# Maturing a nanobody against a nucleotidyltransferase domain

One aspartate stands out on this target: it sits on a strand with two more aspartates close by, giving the surface a concentrated negative charge. Lysines, an arginine and several greasy side chains lie around it, so a binder meets very different chemistry within a short distance. The target is a nucleotidyltransferase domain-containing protein from Thermodesulfobacteriota, and such acidic residues typically hold catalytic metal ions in this enzyme family.

Target sequence: MKNIEMLKKEIVKRLRPVDPKSVILFGSHAYGKPDGESDIDLYVVTKDDFIPQNYHEKRKIVRRISRSLMDLRLKVSLDLMVHTSPMNKKFYALRSSFAKEIQEKGIRLL

Starting nanobody: QVKLEESGGGLVQAGGSLRLSCAASERKVSSPSKAWFRQAPGAEREFVAVIGRRRRRPYYADSVKGRFTISRDNAKVTVYLQMNNLKREDTAVYFCAVEAGGILGVGEEGFDYWGQGTQVTVSS

Backbone model:
Amino acid sequence: MKNIEMLKKEIVKRLRPVDPKSVILFGSHAYGKPDGESDIDLYVVTKDDFIPQNYHEKRKIVRRISRSLMDLRLKVSLDLMVHTSPMNKKFYALRSSFAKEIQEKGIRLL
Amino acid sequence: QVKLEESGGGLVQAGGSLRLSCAASERKVSSPSKAWFRQAPGAEREFVAVIGRRRRRPYYADSVKGRFTISRDNAKVTVYLQMNNLKREDTAVYFCAVEAGGILGVGEEGFDYWGQGTQVTVSS
Repeated sequence: MKNIEMLKKEIVKRLRPVDPKSVILFGSHAYGKPDGESDIDLYVVTKDDFIPQNYHEKRKIVRRISRSLMDLRLKVSLDLMVHTSPMNKKFYALRSSFAKEIQEKGIRLL
Repeated sequence: QVKLEESGGGLVQAGGSLRLSCAASERKVSSPSKAWFRQAPGAEREFVAVIGRRRRRPYYADSVKGRFTISRDNAKVTVYLQMNNLKREDTAVYFCAVEAGGILGVGEEGFDYWGQGTQVTVSS
């Protein structure tokens, strides 16, 4: 496994067929100083137009994304954050340092 | 089914410090993301801080960044909020929340389990 640029390509290859609204790499591998224990942080926004109402709906959404990354997740430590479109809208509206960091420093892959 | 119990709240003078704790009743929520929210009287509940699974870096609301530190102890299934340089604006009921469904939320709808809250009051 060579480096972050190859990893970005492998992520895009697997997520493009899922047709997400956006895929953002954030955290230490995007703009920090990663170490051997650092997770690869991905923020995926789906085109779903609803807010999941319960645990099972949330898991269905997450599993759709995580299944596409399954083989990659066996090779790298990957931490997945998934929002639907309306969840993403609420998240950015909070104007937290977390939301600002993703918006300002994240690397958009899709 | 998961019970969250907050502690460590109380009355403190402005400029002071408090450490909140939230213990979970079940080990299955040891690794999931955990967060603190707060609700001042007459206001909507607002995000304070979140600590992700594994070694992911914590994130904070702008109003508390640099003053508050979230941490976790997975062996005790506990999340902490160290609050330094407290201000009157920090007066609120503080809630601990756990995300277990694989969606990291910073809004209320992203969290599956909630504590009952602990009162923090900052006096002059």

The standout aspartate is D41, and its neighbors are D39 and D79. Residues are numbered sequentially along each chain as shown, not by an antibody scheme. Structures and binding changes alike are computed, not measured: the changes reflect how favorably a structure prediction model rates each variant's interface. Each mutant is compared with the parent, the best design so far.

## 1. G105N and G110D

Both substitutions fall in CDR3, the long loop that varies most between nanobodies. G105N adds a polar amide and G110D a negative charge. The starting design has no pose the model trusts, so what the two glycines touch is unknown.

Predicted affinity is lower, and the starting design remains the parent. The mutant has no reliable pose either, so contacts cannot explain the drop.

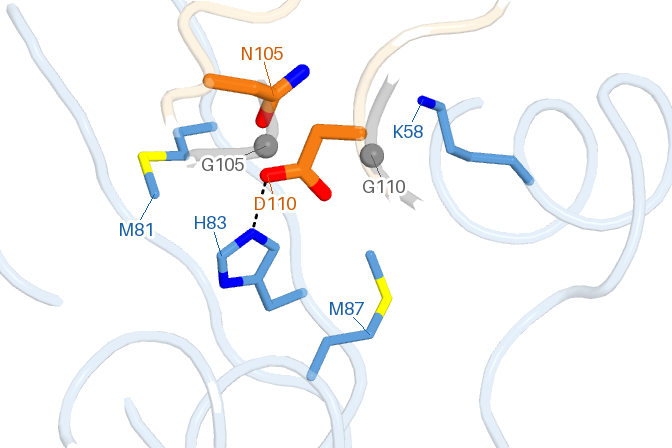
Close-up of G105N and G110D, with the old side chains in gray, the new ones in orange and target residues K58, M81, H83 and M87 in blue. These views use one predicted model apiece and draw its polar contacts as dashes; some don't hold up in repeat predictions, and the text doesn't count them.

## 2. G102Y and G107L

Two more CDR3 glycines gain side chains: an aromatic ring at 102 and a branched aliphatic chain at 107. Again, the parent offers no dependable contacts to compare.

This mutant has far higher predicted affinity and becomes the parent. A usable pose now appears, with Y102 against the target's V62 and L107 nestled among H83, M87, K90 and F91. Nonpolar surface replacing bare glycine is a likely reason, but the pair was changed together, so neither can claim the gain.

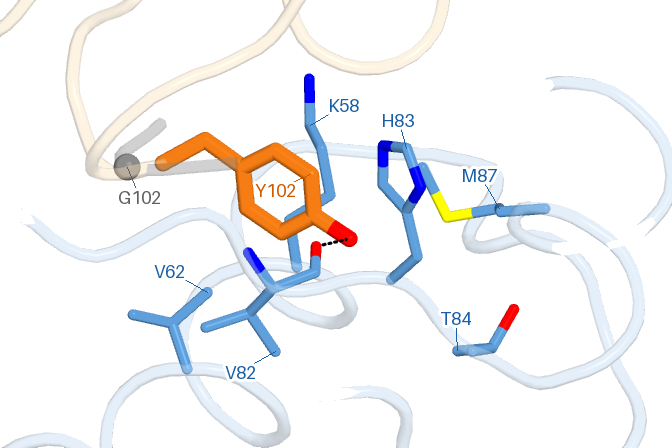
Close-up of G102Y, with target residues including K58, V62, H83 and M87.

## 3. L107Y

The parent's L107 fills a pocket-like spot formed by the target's H83, M87, K90 and F91. L107Y swaps it for a larger aromatic side chain with a hydroxyl.

Predicted affinity falls sharply, and the parent is kept. The model no longer places the mutant with confidence, so its new contacts are unknown. Perhaps tyrosine is too bulky for the space leucine occupies.

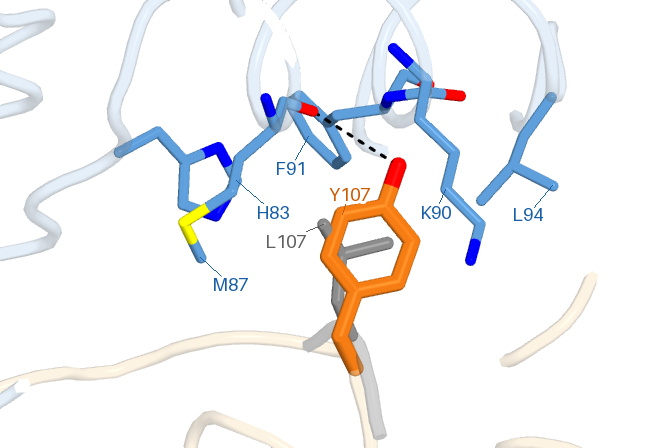
Close-up of L107Y, with target residues H83, M87, K90, F91 and L94.

## 4. S31Y

S31 lies in CDR1 and makes no lasting contact with the target. S31Y puts a large aromatic side chain there.

Predicted affinity is essentially unchanged, and the parent stays. Y31 finds no lasting contact either, which fits a position facing away from the interface.

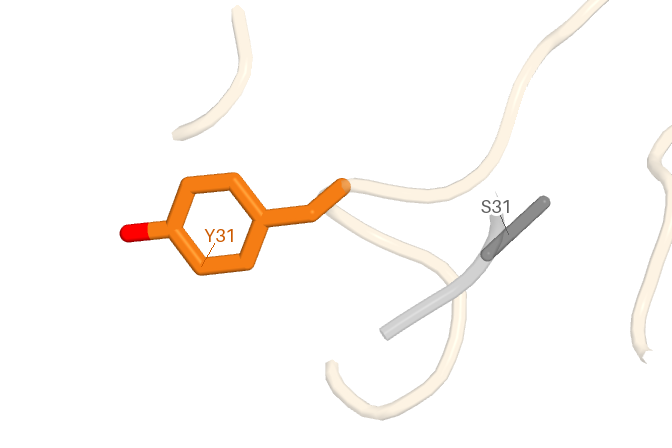
Close-up of S31Y, with the old binder laid onto the new pose and no target residue close enough to be drawn.

## 5. L104H and G110L

Both positions are in CDR3. In the parent, L104 rests on the target's M81, while G110 only grazes K58. L104H brings in a polar ring, and G110L a greasy side chain.

The result is lower predicted affinity, so the parent does not change. H104 still lies against M81, and L110 even gains contact with M87 plus a hydrogen bond from its backbone to K58. The contacts therefore do not account for the loss; histidine's polarity beside M81 may contribute.

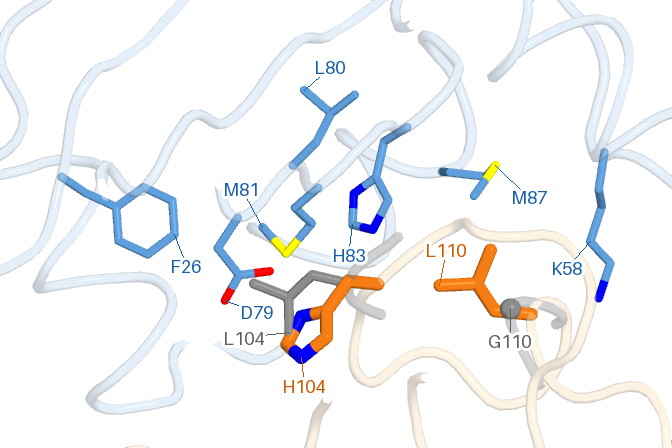
Close-up of L104H and G110L, with target residues including K58, M81, H83 and M87.

## 6. R53K and L104I

R53, in CDR2, comes only marginally near the target's D79, and L104 again sits on M81. R53K keeps the positive charge, while L104I keeps an aliphatic side chain of the same size but a different shape.

Predicted affinity holds steady, and the parent is retained. K53 has no lasting contact, and I104 touches M81 only lightly. Both swaps are conservative, which probably explains the small effect.

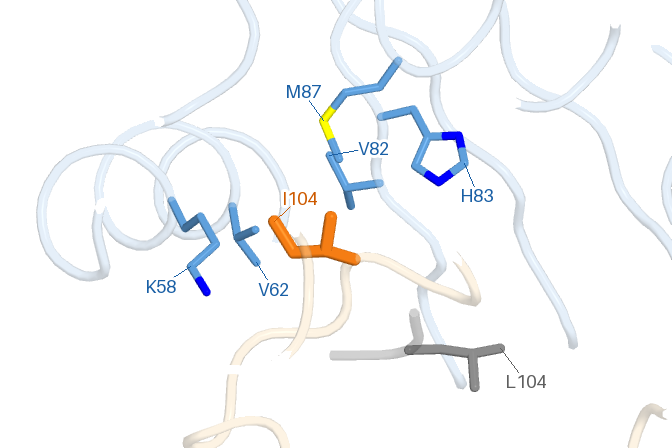
Close-up of L104I, with the old binder laid onto the new pose and target residues including K58, V62, H83 and M87.

## 7. G110E

The parent's G110 has only a glancing contact with K58. G110E gives this CDR3 position a long, negatively charged side chain.

Predicted affinity is far higher, and this mutant becomes the parent. E110 hydrogen-bonds to the target's H83, lies against M87 and makes a backbone hydrogen bond to K58. The longer polar side chain likely helps by reaching H83. However, the whole pose shifts: E99 forms a salt bridge with K58 and D112 meets Y55, while Y102 leaves V62 and E109 gives up its backbone hydrogen bond to K58.

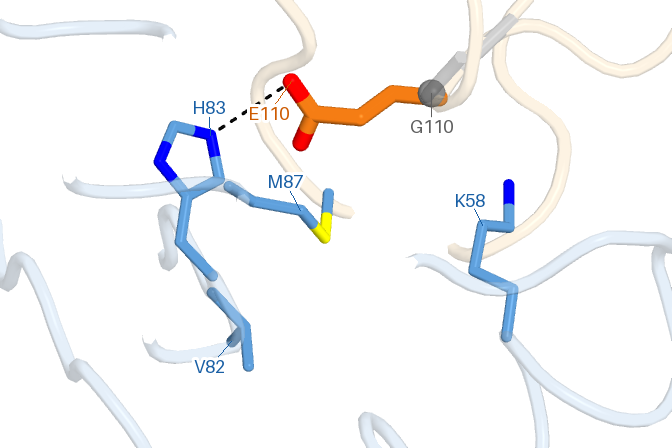
Close-up of G110E, with target residues K58, V82, H83 and M87.

## 8. Y59A and V106H

Y59, in CDR2, lies against the target's F98. V106, in CDR3, touches both F91 and F98. Y59A removes nearly all of a side chain, and V106H replaces an aliphatic one with a polar ring.

Predicted affinity is much lower, so the parent carries on. A59 loses F98, whereas H106 keeps both phenylalanines. Elsewhere, D62 loses its hydrogen bond to S97 and I103 its contact with L80. Alanine is probably too short to cover F98, though the two substitutions cannot be separated.

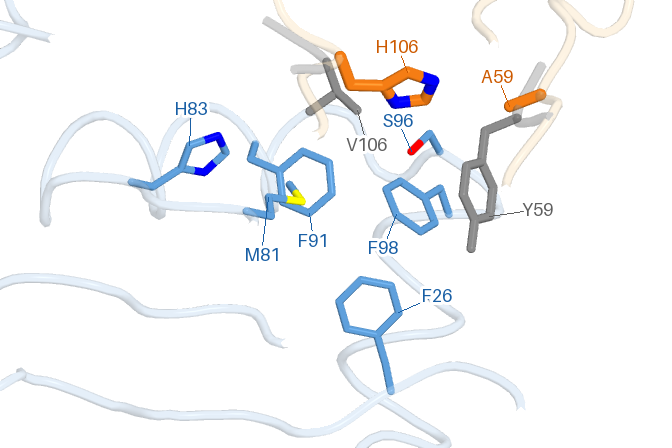
Close-up of Y59A and V106H, with target residues including M81, F91, S96 and F98.

## 9. E109G and D112E

These CDR3 acids face the target's lysines. E109 pairs with K90 and rests on I51; D112 pairs with K58 and rests on Y55. E109G removes one charge, while D112E keeps the other on a longer side chain.

Predicted affinity drops, and the parent stays in place. G109 has only light contact with Y55 and K58, and E112 keeps Y55 but not its salt bridge. E99 also swaps its salt bridge with K58 for a hydrogen bond to Y55. Weaker charge pairing with the lysines is a plausible cause, without showing which substitution matters more.

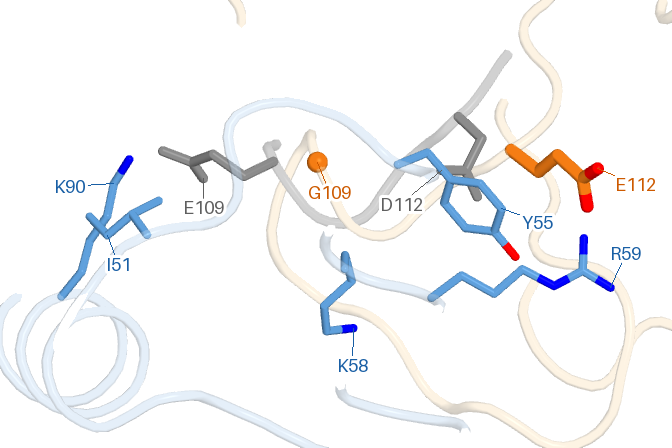
Close-up of E109G and D112E, with target residues I51, Y55, K58, R59 and K90.

## 10. L107S

L107 still sits among the target's H83, M87, K90 and F91. L107S replaces it with a small, polar side chain.

The mutant comes out with lower predicted affinity, and the parent is unchanged. S107 makes no lasting contact with the target. It is probably too small and too polar to replace leucine's nonpolar surface.

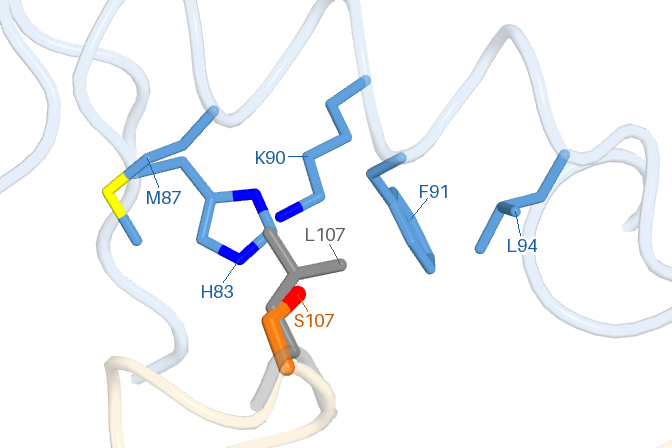
Close-up of L107S, with target residues H83, M87, K90, F91 and L94.

## 11. R54F and G101P

R54, in CDR2, hydrogen-bonds to the target's S77, and G101, in CDR3, just brushes K58 and V62. R54F trades a positive charge for an aromatic ring, and G101P trades the most flexible residue for a rigid one.

Predicted affinity is far lower, and the parent is kept. F54 only skims D39, S77 and D79, while P101 gains contact with Y55. Meanwhile, E99 loses its salt bridge with K58 and L104 its contact with M81. Losing a positive charge beside the aspartates is one likely factor, but the proline may matter as much.

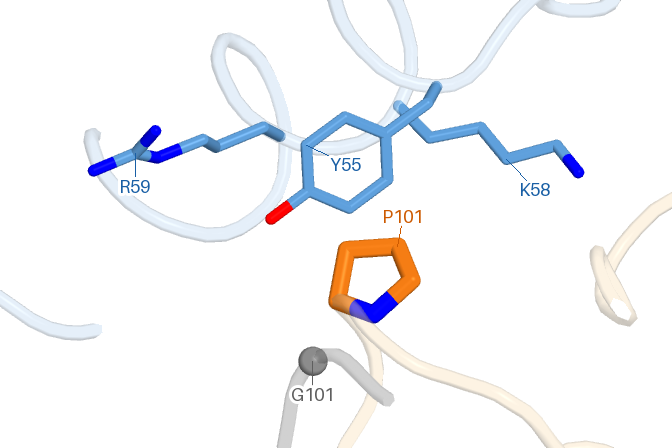
Close-up of G101P, with target residues Y55, K58 and R59.

## 12. Y59L and L104I

Y59 covers the target's F98. L104 touches M81 and F98, and its backbone hydrogen-bonds to the backbone of L80. Y59L exchanges an aromatic side chain for an aliphatic one, and L104I exchanges one aliphatic shape for another.

There is no real change in predicted affinity, and the parent remains. L59 still covers F98, and I104 keeps both M81 and the backbone hydrogen bond. Preserved nonpolar contact probably explains the tolerance.

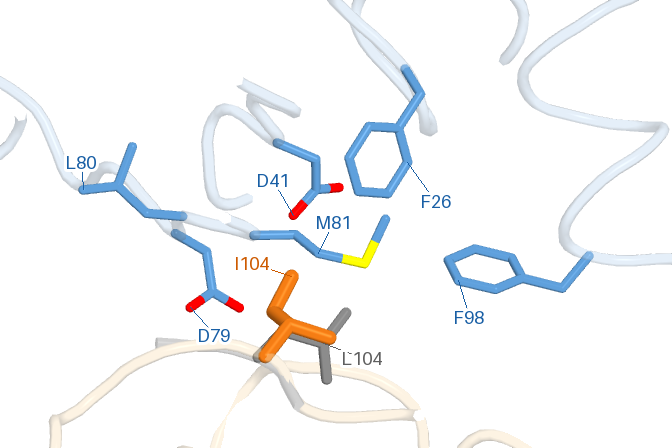
Close-up of Y59L's partner substitution L104I, with target residues including D79, L80, M81 and F98.

## 13. P58A and G101L

P58, in CDR2, makes no lasting contact, and G101 barely meets the target's K58 and V62. P58A trims a rigid side chain, while G101L adds a branched, greasy one.

Predicted affinity is higher, and this mutant becomes the parent. L101 now spreads over Y55, K58, R59 and V62, and R56 gains a salt bridge with D39. A58 still touches nothing. The added nonpolar surface at 101 is the likelier source of the gain, but no mutant tests it alone.

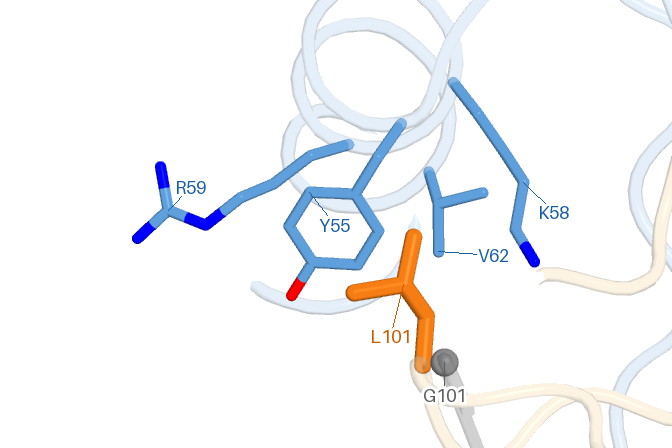
Close-up of G101L, with target residues Y55, K58, R59 and V62.

## 14. L104V and L107V

The parent's L104 sits on the target's M81 with its backbone bonded to L80, and L107 occupies its usual place by H83, M87, K90 and F91. Each valine is one carbon shorter.

Predicted affinity is lower, leaving the parent as it was. V104 keeps M81 and the backbone hydrogen bond, but V107 only grazes M87. The salt bridge between R56 and D39 is also gone. The shorter reach at 107 is a likely cause, although both positions changed.

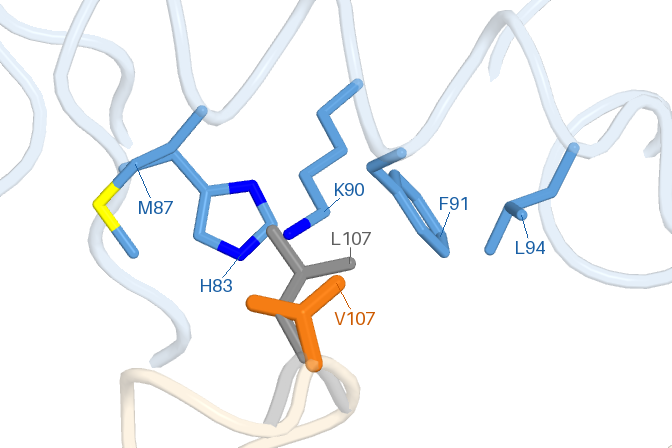
Close-up of L107V, with target residues H83, M87, K90, F91 and L94.

## 15. K28S

K28, in CDR1, makes no lasting contact with the target. K28S replaces its long, charged side chain with a small polar one.

Predicted affinity barely moves, and the parent stays. S28 also touches nothing, so the position appears to lie outside the interface.

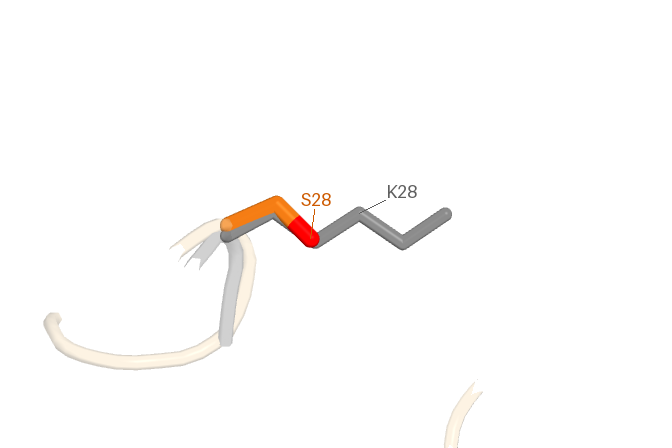
Close-up of K28S, with no target residue close enough to be drawn.

## 16. I103P

I103, in CDR3, lies against the target's V62 and L80. I103P puts a rigid ring in its place.

Predicted affinity is far lower, and the parent continues. P103 keeps L80 and meets D79 but loses V62. Farther away, R56 loses its salt bridge with D39, and D62 loses its contacts with S96 and S97. Proline's rigidity may disturb how the loop sits.

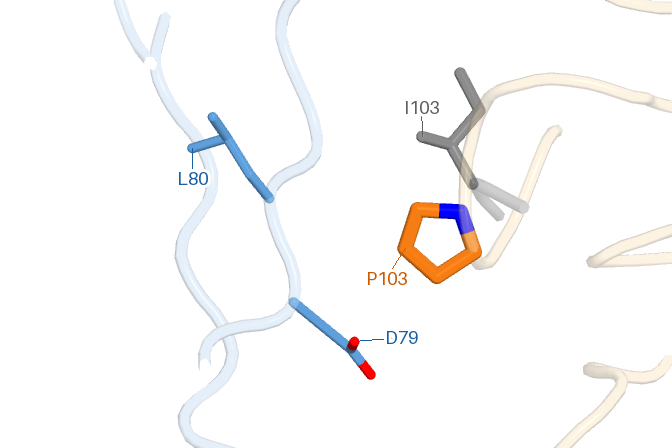
Close-up of I103P, with the old binder laid onto the new pose and target residues D79 and L80.

## 17. K28S and Y102G

K28 touches nothing. Y102 meets the target through a backbone hydrogen bond to R73, not through its side chain. Y102G therefore removes a ring with no lasting contact of its own.

Predicted affinity is about the same, and the parent is not replaced. G102 comes only loosely near R73, while R54 loses its hydrogen bond to S77 and R56 its salt bridge with D39. The contacts do not show why these losses cost so little, but the aromatic ring at 102 seems dispensable here.

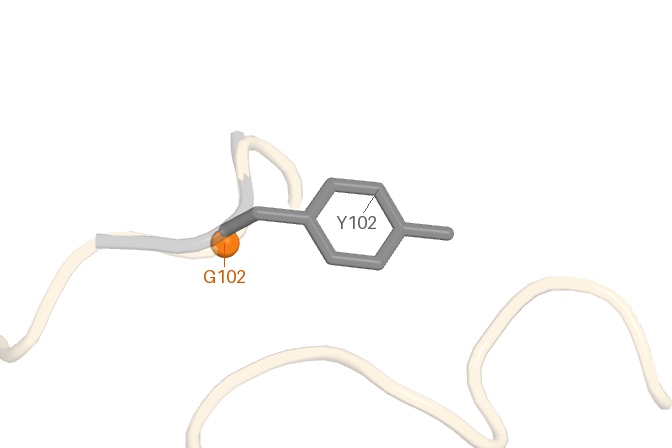
Close-up of Y102G, with no target residue close enough to be drawn.

## 18. S33A and V106T

S33, in CDR1, has no lasting contact; V106 lies against the target's F91 and F98. S33A removes a hydroxyl, and V106T introduces one with little change in size.

Predicted affinity is lower, and the parent holds. T106 still touches both phenylalanines, but R56 loses its salt bridge with D39. A polar hydroxyl beside two aromatic rings may be unfavorable, though S33A could also contribute.

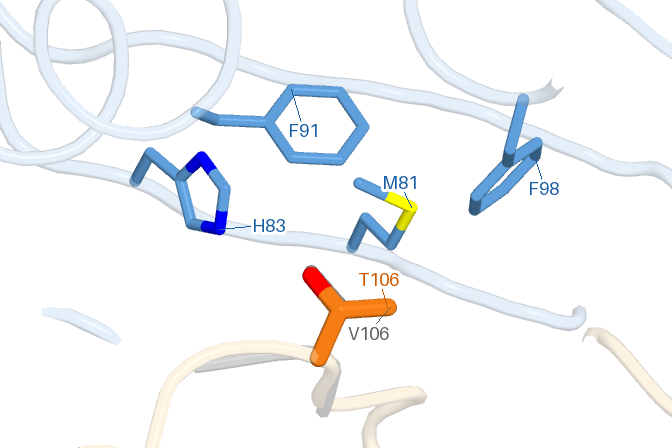
Close-up of V106T, with target residues M81, H83, F91 and F98.

## 19. S33A

This mutant carries S33A alone, again at a CDR1 position without lasting target contact.

Predicted affinity is nearly identical, and the parent stands. A33 touches nothing, yet the salt bridge between R56 and D39 disappears here too. That loss alone therefore does not seem to lower the prediction, and V106T becomes the likelier cause of the preceding drop.

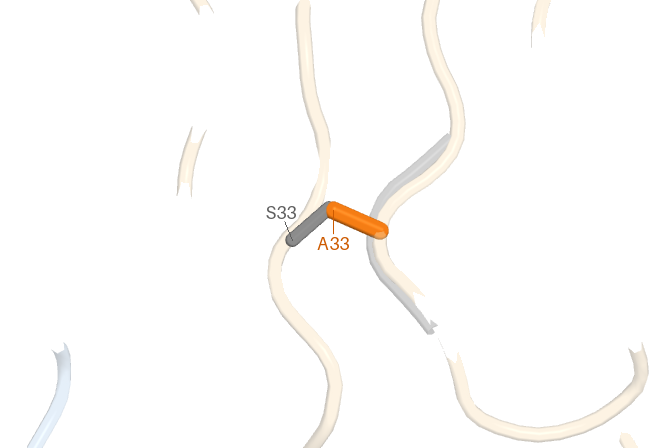
Close-up of S33A, with no target residue close enough to be drawn.

## The overall best

The best design is the mutant from trial 13. It carries G102Y, G107L, G110E, P58A and G101L, and its predicted affinity is far higher than that of the starting nanobody. The model places its interface with confidence, but whether it truly binds is unknown.

Final nanobody: QVKLEESGGGLVQAGGSLRLSCAASERKVSSPSKAWFRQAPGAEREFVAVIGRRRRRAYYADSVKGRFTISRDNAKVTVYLQMNNLKREDTAVYFCAVEALYILGVLEEEFDYWGQGTQVTVSS

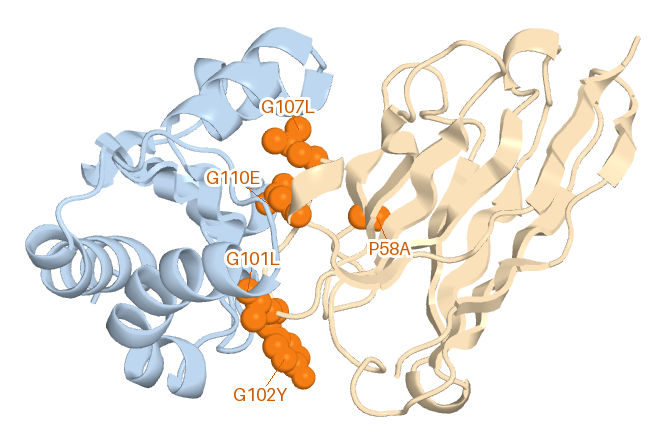
The whole final complex, with the target in pale blue, the binder in pale orange and the side chains that differ from the start shown as orange spheres.

## What this target wants from a binder

The predictions favor a CDR3 that supplies most of the nonpolar contact. Leucine at 107 is the clearest preference: tyrosine and serine each lower predicted affinity on their own, and valine does so alongside L104V. Position 106, facing F91 and F98, favors valine over threonine and probably over histidine. Position 104 accepts leucine or isoleucine against M81. Leucine at 101 looks useful beside Y55 and V62, although it arrived with P58A.

Acidic side chains suit the other end of CDR3. Glutamate at 110 is strongly favored, with H83 within reach. E99, E109 and D112 pair with K58 and K90, and changing the last two together lowers the prediction.

In CDR2, the modelled arginines at 54, 56 and 57 face the acidic group of E37, D39, D41 and D79. Positive charge is the sensible choice there, although only R54 was replaced, and never alone. Position 59 favors a side chain large enough to cover F98, either tyrosine or leucine.

The predictions advise against proline at 103 and give reason for caution with it at 101. They also discourage small or polar replacements at 107. Positions 28, 31 and 33 seem free to vary, as does the side chain at 102, so they offer little leverage on affinity.